Substitutions in a minibinder designed against a bacterial NADH:quinone oxidoreductase

The target is a bacterial FMN-dependent NADH:quinone oxidoreductase, a flavoenzyme that uses NADH to reduce quinones. Its site combines a helical surface with a stretch of loops and short strands, where hydrophobic side chains and accessible backbone lie among several charged residues.

Target sequence: MKRLLYIISSPRKEKSKSGAIAHEFLQSYKLSNPDTVIDKLNLWDLSIPTFDGDKAAAKMTFFGEGTLHEELKSSWDKVVEVTERFSSADEYLITVPMWNGGIPWILKHYIDTISQPGLTFGFGAEGYFPLLKDKKACVIYTSGVYGAGVPIELGLDFQSTYLNWWLELVGITEVHSVKFLGNLVNPDADKEFSNALKSAHGIAKEFFAE

The starting design is a 71-residue minibinder that meets this site with two helices.

Starting sequence: SEEEELKEIEEEAREIADELFMNGYEVLAKRKGVSVDSPEMREFEEKNKKIFQKLSFEQLVMLARYRRAQR

This is the structural model for those sequences.
Amino acid sequence: MKRLLYIISSPRKEKSKSGAIAHEFLQSYKLSNPDTVIDKLNLWDLSIPTFDGDKAAAKMTFFGEGTLHEELKSSWDKVVEVTERFSSADEYLITVPMWNGGIPWILKHYIDTISQPGLTFGFGAEGYFPLLKDKKACVIYTSGVYGAGVPIELGLDFQSTYLNWWLELVGITEVHSVKFLGNLVNPDADKEFSNALKSAHGIAKEFFAE
Amino acid sequence: SEEEELKEIEEEAREIADELFMNGYEVLAKRKGVSVDSPEMREFEEKNKKIFQKLSFEQLVMLARYRRAQR
């Protein structure tokens, strides 16, 4: 059965503008995909073990060293579980607010958890290569201040540039975007919100119907 | 026996590695606009498959163990 993973990285609840745009996508999506499982993942509710950096990584490379293997196995089982939840989905809807020119830390934490060499990306003599295939994503990018027309010396976009690159890295190459940027300062914000809703509806209908 | 189970897990890990490598192989061929049978993709395989299999083995043993526990 087809699965869509709906990843929420915004800390705002259902009344947020990004949530409204995602809802519009999902309403349109469900008309074309009535039997698809919608797996809702609010990153702010997700419990992921914090790996103590070099210690956890070093312990995973050593086998047969005492009782630490048991505790590392339990934490690793959770990492594998979270990674499989991501990699087993066929389609993705991701809400991403801009935080300090980039993505929210909770989304980066999730990405670092599921970016497992040998599971989601490969490596070799020439660098990295993807391990996932046949995936589609819709990403809803929002921001308060940054937006169209901001001069390079006053702001840069490390939000969409980073996340689009990462999706491609793991093999998610059909990526559609809905943008609602500058929503606190843009005098046309209401019009752009309406356009974002129409875009979400259209993307779901045109590219996610099957 | 534990020895037989370990051998089965290790074989599953190798099968997963081959499957995942093939996924990347196909995605890269499409990205490059070339056939999966092209010289470019054969060269990619020759340069990267053995290294990938070696370096991913322990992670994929852990994945195989996880999947078996879910059954």

All structures and effects on binding described here come from computation, not from experiment. Each candidate is made from, and compared with, the working design, meaning the best design up to that point.

The first candidate carries Q59F in the binder's second helix, and the modelled interface deteriorates. Gln59 hydrogen-bonds to target Gln116 and to the backbone of target Pro117. Phenylalanine instead rests against target Lys59, Phe62, Phe63, Pro117 and Leu119. This wider nonpolar contact apparently does not repay the loss of the hydrogen bonds, and glutamine stays.

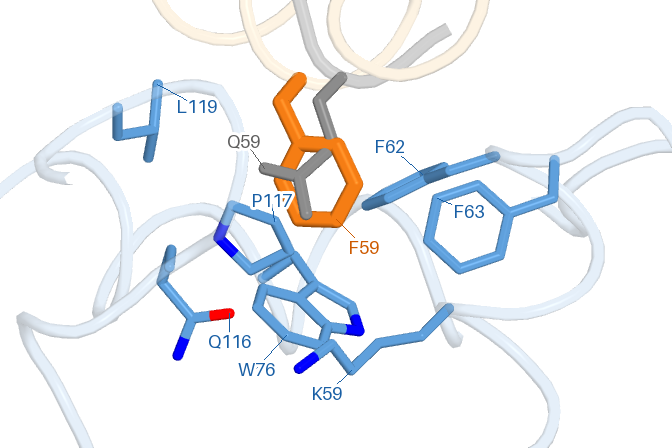
Q59F, with the old side chain in gray, the new one in orange and target residues, including Phe62, Gln116 and Pro117, in blue. Throughout, dashed lines are the polar contacts of just the one model drawn; a bond that most other predictions lack is treated as absent in the text.

With L20K, in the first helix, the binder is predicted to bind more tightly. Leu20 touches only target Leu131. Lysine keeps that contact, lies against target Leu119 and hydrogen-bonds to its backbone, while binder Met62 gains a contact with target Leu68. Lysine probably suits the spot because its hydrocarbon stem can pack much as leucine does while its amine reaches a backbone carbonyl. L20K enters the working design.

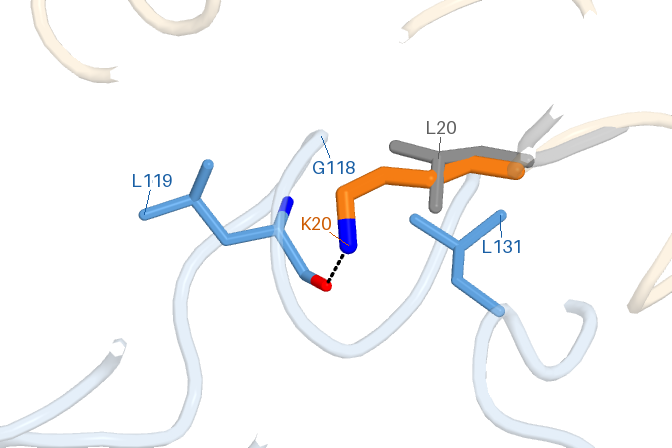
L20K beside target Gly118, Leu119 and Leu131.

The substitution F52Y, in the second helix, makes the modelled interaction much weaker. Phe52 sits among target Gly118, Gly122, Phe129 and Leu131, whereas tyrosine holds no persistent contact with the target. A new contact between binder Phe44 and target Glu126 does not compensate. The likely explanation is that this close-fitting, largely nonpolar spot cannot accommodate an added hydroxyl group. Phe52 is retained.

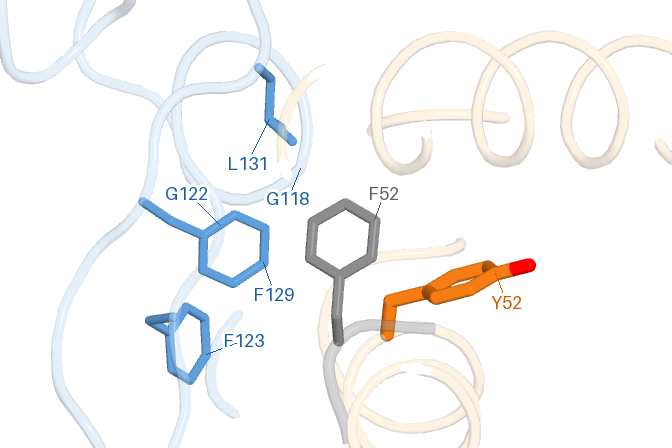
F52Y among target Gly118, Gly122, Phe129 and Leu131.

L6Q, near the start of the first helix, leaves the modelled interface essentially unchanged. Neither leucine nor glutamine makes a lasting contact with the target, so the added polarity presumably has little to act on. The substitution is not carried forward.

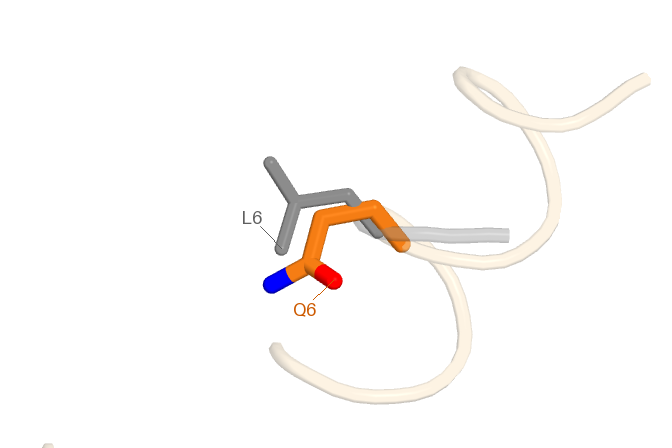
L6Q, with no target residue near enough to be drawn.

The next candidate returns to position 20 with K20A and is predicted to bind more weakly. Alanine still touches target Leu131 but gives up both the packing and the backbone hydrogen bond at target Leu119. Farther away, binder Glu58 parts from target Phe62, and binder Met62 from target Leu68 and Val80. The result supports the inference that lysine's reach and polar tip matter here, and Lys20 stays.

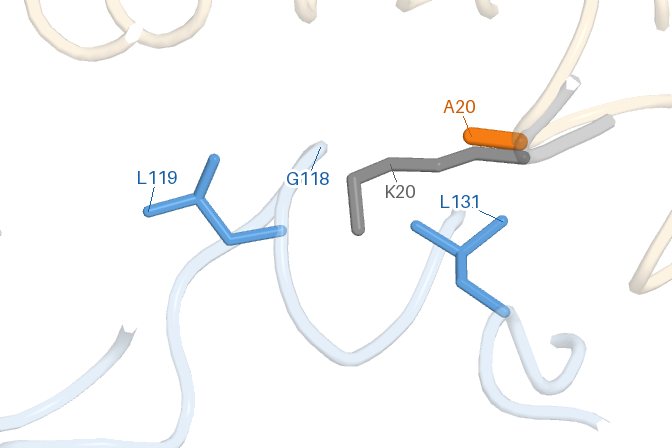
K20A beside target Gly118, Leu119 and Leu131.

When F44M is made in the second helix, the modelled interface deteriorates. Phe44 lies against target Phe129, but methionine only grazes target Glu126. Elsewhere, binder Asn48 gains a contact with target Gly124 and binder Ser56 a hydrogen bond to the backbone of target Gly118, while binder Glu58 loses target Phe62. A flexible chain seems a poor replacement for the pairing of aromatic rings, and Phe44 is kept.

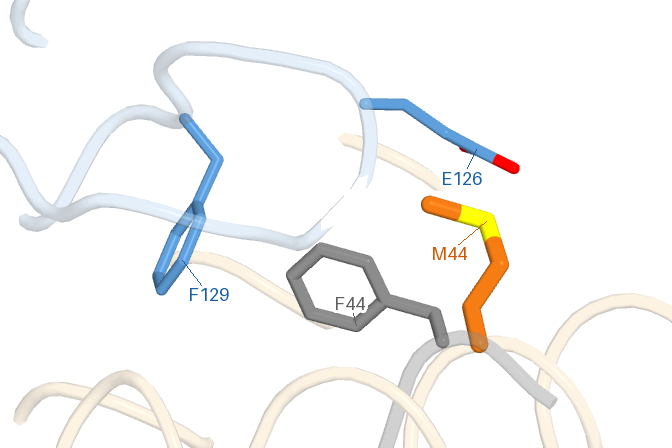
F44M with target Glu126 and Phe129.

R31K, in the first helix, has little effect on predicted binding. Arg31 forms a salt bridge with target Glu168, packs against it and hydrogen-bonds to its backbone. Lysine preserves only the salt bridge, and binder Met62 loses its contact with target Leu68. The charge pairing may therefore be the most useful of arginine's contacts. The working design keeps Arg31.

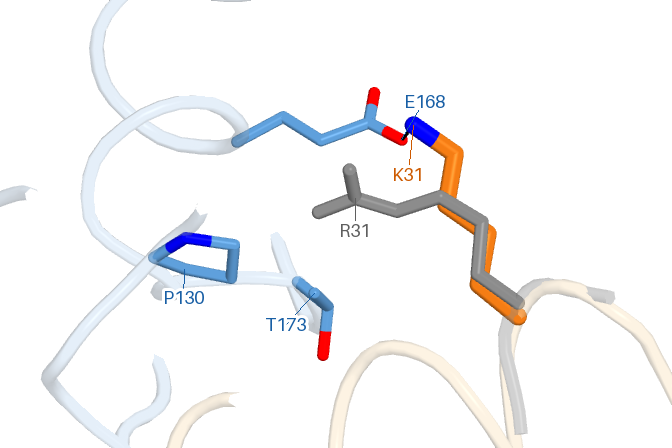
R31K near target Pro130, Glu168 and Thr173.

After I51L, in the second helix, the modelled interaction is about as strong as before. Ile51 brushes target Phe123, Gly124 and Ala125, and leucine settles against Gly124. Binder Glu58 and Gln59 lose contact with target Phe62, as does binder Met62 with target Leu68. This lightly engaged position appears to accept either branching pattern, and isoleucine remains.

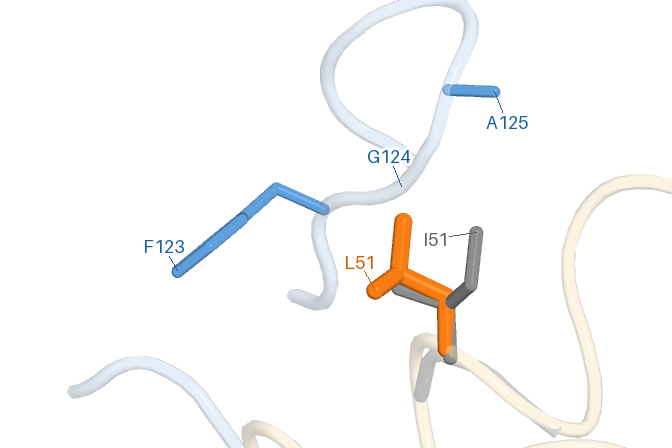
I51L next to target Phe123, Gly124 and Ala125.

The candidate with M62A, also in the second helix, is predicted to bind about as well as the working design. Met62 contacts Phe62, Leu68, Trp76 and Val80 of the target, whereas alanine only skims Val80. Binder Asn48 gains a hydrogen bond to the backbone of target Glu126. That bond may offset the lost packing, or methionine may contribute less than its contacts suggest. The substitution is set aside.

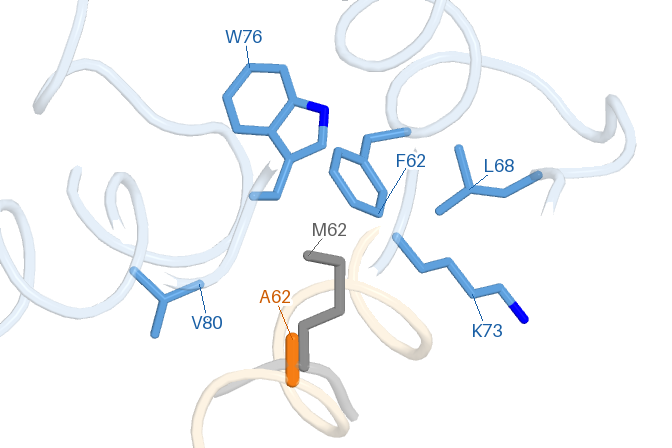
M62A with target Phe62, Leu68, Trp76 and Val80.

With R31P, the modelled interface deteriorates sharply. The binder can no longer be placed reliably on the target, so there are no dependable contacts to compare with those between Arg31 and target Glu168. Proline removes the positive charge that lysine preserved, and it also lacks the backbone NH that a helix uses for hydrogen bonding. Either the lost charge or a distorted first helix could be responsible. Arg31 stays.

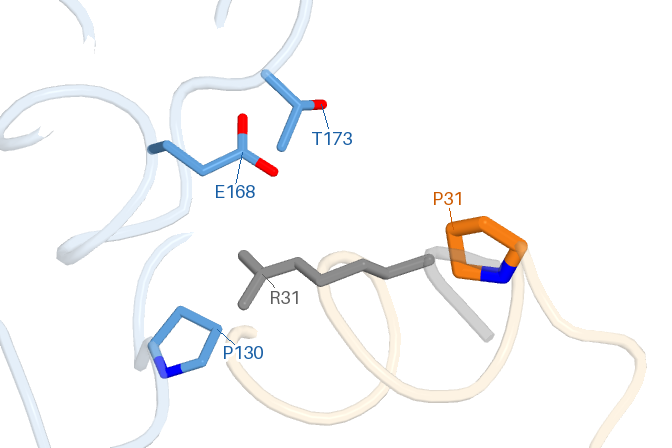
R31P, laid onto the earlier design's pose, near target Pro130, Glu168 and Thr173.

Position 62 changes again in M62F, and the modelled interaction gets stronger. Where methionine touches target Phe62, Leu68, Trp76 and Val80, the new ring rests against target Lys73 and Trp76. Binder Gln59 also gains a hydrogen bond to target Trp76. Since alanine and methionine fare alike, the benefit plausibly comes from a rigid aromatic ring beside the tryptophan, perhaps helped by the new bond. M62F joins L20K in the working design.

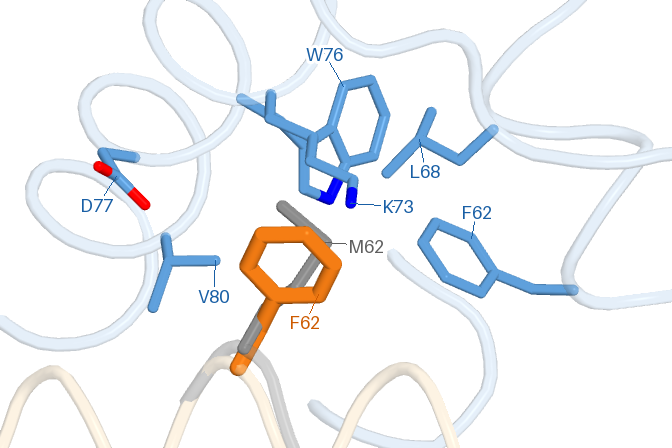
M62F with target Leu68, Lys73, Trp76 and Val80.

L55K, in the second helix, improves the modelled interface. Leucine and lysine both lie against target Phe123, and no new interaction appears, so the contacts do not explain the gain. One possibility is that lysine covers the ring with its stem while presenting a more soluble end to water. L55K is carried forward.

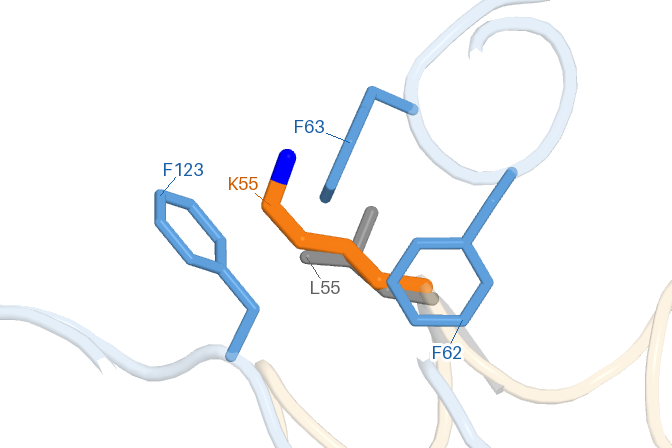
L55K near target Phe62, Phe63 and Phe123.

The candidate bearing R67V, toward the end of the second helix, is predicted to bind far more weakly. Arg67 forms a salt bridge with target Glu84, and with valine the binder's position on the target becomes uncertain. Valine is short and uncharged, and its beta branching is unfavorable in helices, so the cause may be electrostatic, structural or both. Arginine is retained.

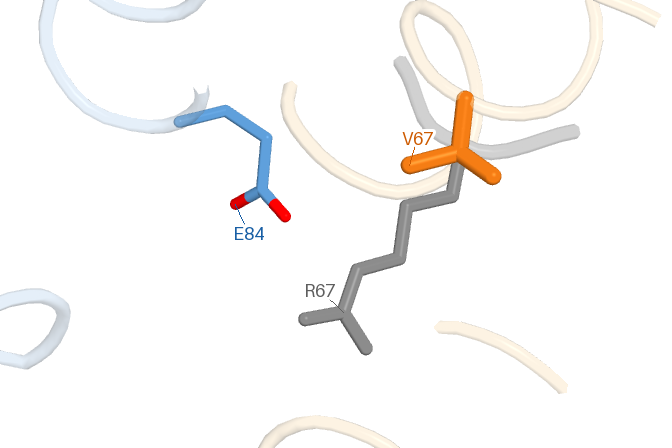
R67V with target Glu84.

On introducing V27W into the first helix, the modelled interaction becomes much weaker. Val27 fits against target Pro130 and Lys133, but tryptophan keeps only Pro130. Nearby, binder Glu26 and Leu28 lose their packing against target Lys133 and Pro130, respectively, and binder Arg31 loses its hydrogen bond to the backbone of target Glu168. Binder Asn23 gains packing with target Leu131, and binder Asn48 gains hydrogen bonds to target Glu126, without making up the difference. The bulky ring probably pushes this part of the helix out of place, and Val27 stays.

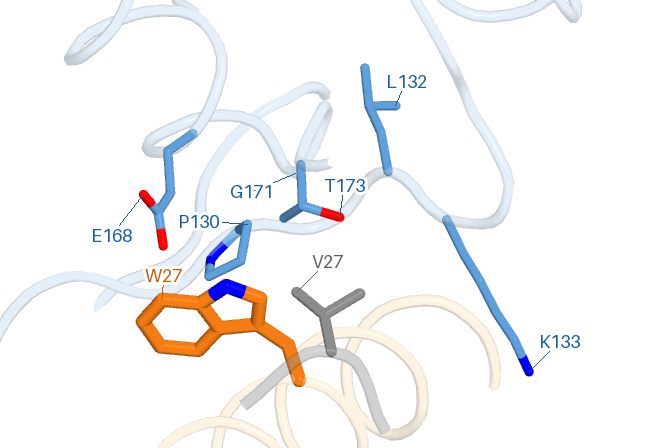
V27W among target Pro130, Leu132, Lys133 and Glu168.

E26L alters the neighboring position, and the modelled interface deteriorates. Glu26 both packs against target Lys133 and forms a salt bridge with it. Leucine keeps the packing but cannot pair with the charge, and binder Asn23 loses its hydrogen bond to the backbone of target Leu131. Nonpolar contact alone seems insufficient here, and glutamate is kept.

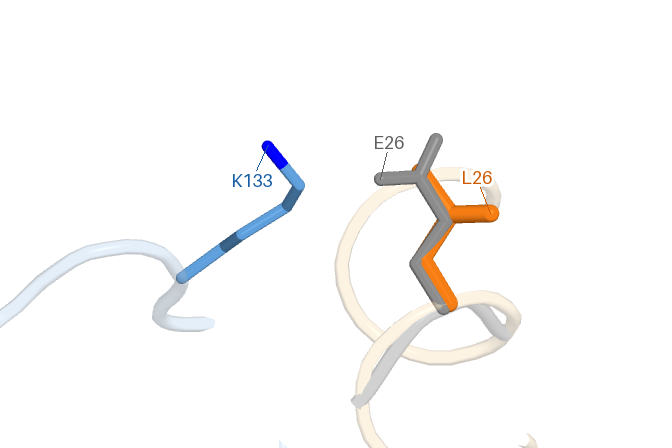
E26L with target Lys133.

The best design overall is L20K/L55K/M62F. It is predicted to bind far more tightly than the starting design, and its interface is modelled with confidence.

Final sequence: SEEEELKEIEEEAREIADEKFMNGYEVLAKRKGVSVDSPEMREFEEKNKKIFQKKSFEQLVFLARYRRAQR

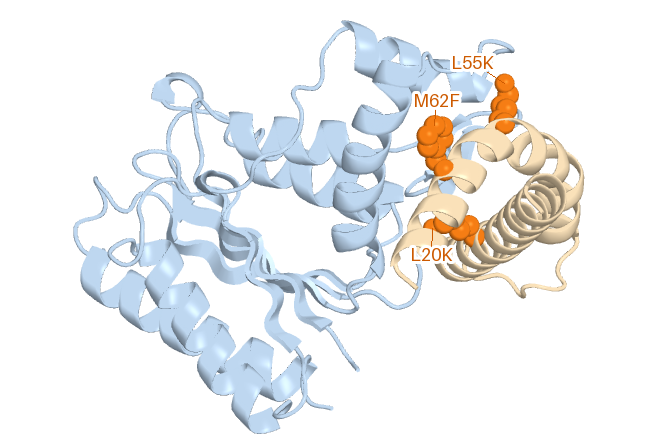
The final complex, with the target in pale blue, the binder in pale orange and the L20K/L55K/M62F side chains as orange spheres.

Against this target, the predictions favor aromatic packing of closely matched shape. Binder Phe44 and Phe52 meet target Phe129, with Phe52 also reaching target Leu131, and binder Phe62 lies beside target Trp76. A compact side chain at binder position 27 suits target Pro130 and Lys133. Lysine is preferred to leucine at binder position 20, where it bonds to the backbone of target Leu119, and at position 55, beside target Phe123. Binder Gln59 supplies hydrogen bonds to target Trp76, Gln116 and the Pro117 backbone.

The predictions also favor complementary charges: binder Glu26 opposite target Lys133, arginine or lysine at binder position 31 opposite target Glu168, and binder Arg67 opposite target Glu84. Binder positions 6 and 51 tolerate the substitutions tried. The changes predicted to be worth avoiding are a hydroxyl on the ring at 52, loss of the ring at 44, a bulky residue at 27, truncation at 20, proline at 31, and the exchange of hydrogen bonds or salt bridges for purely nonpolar contact.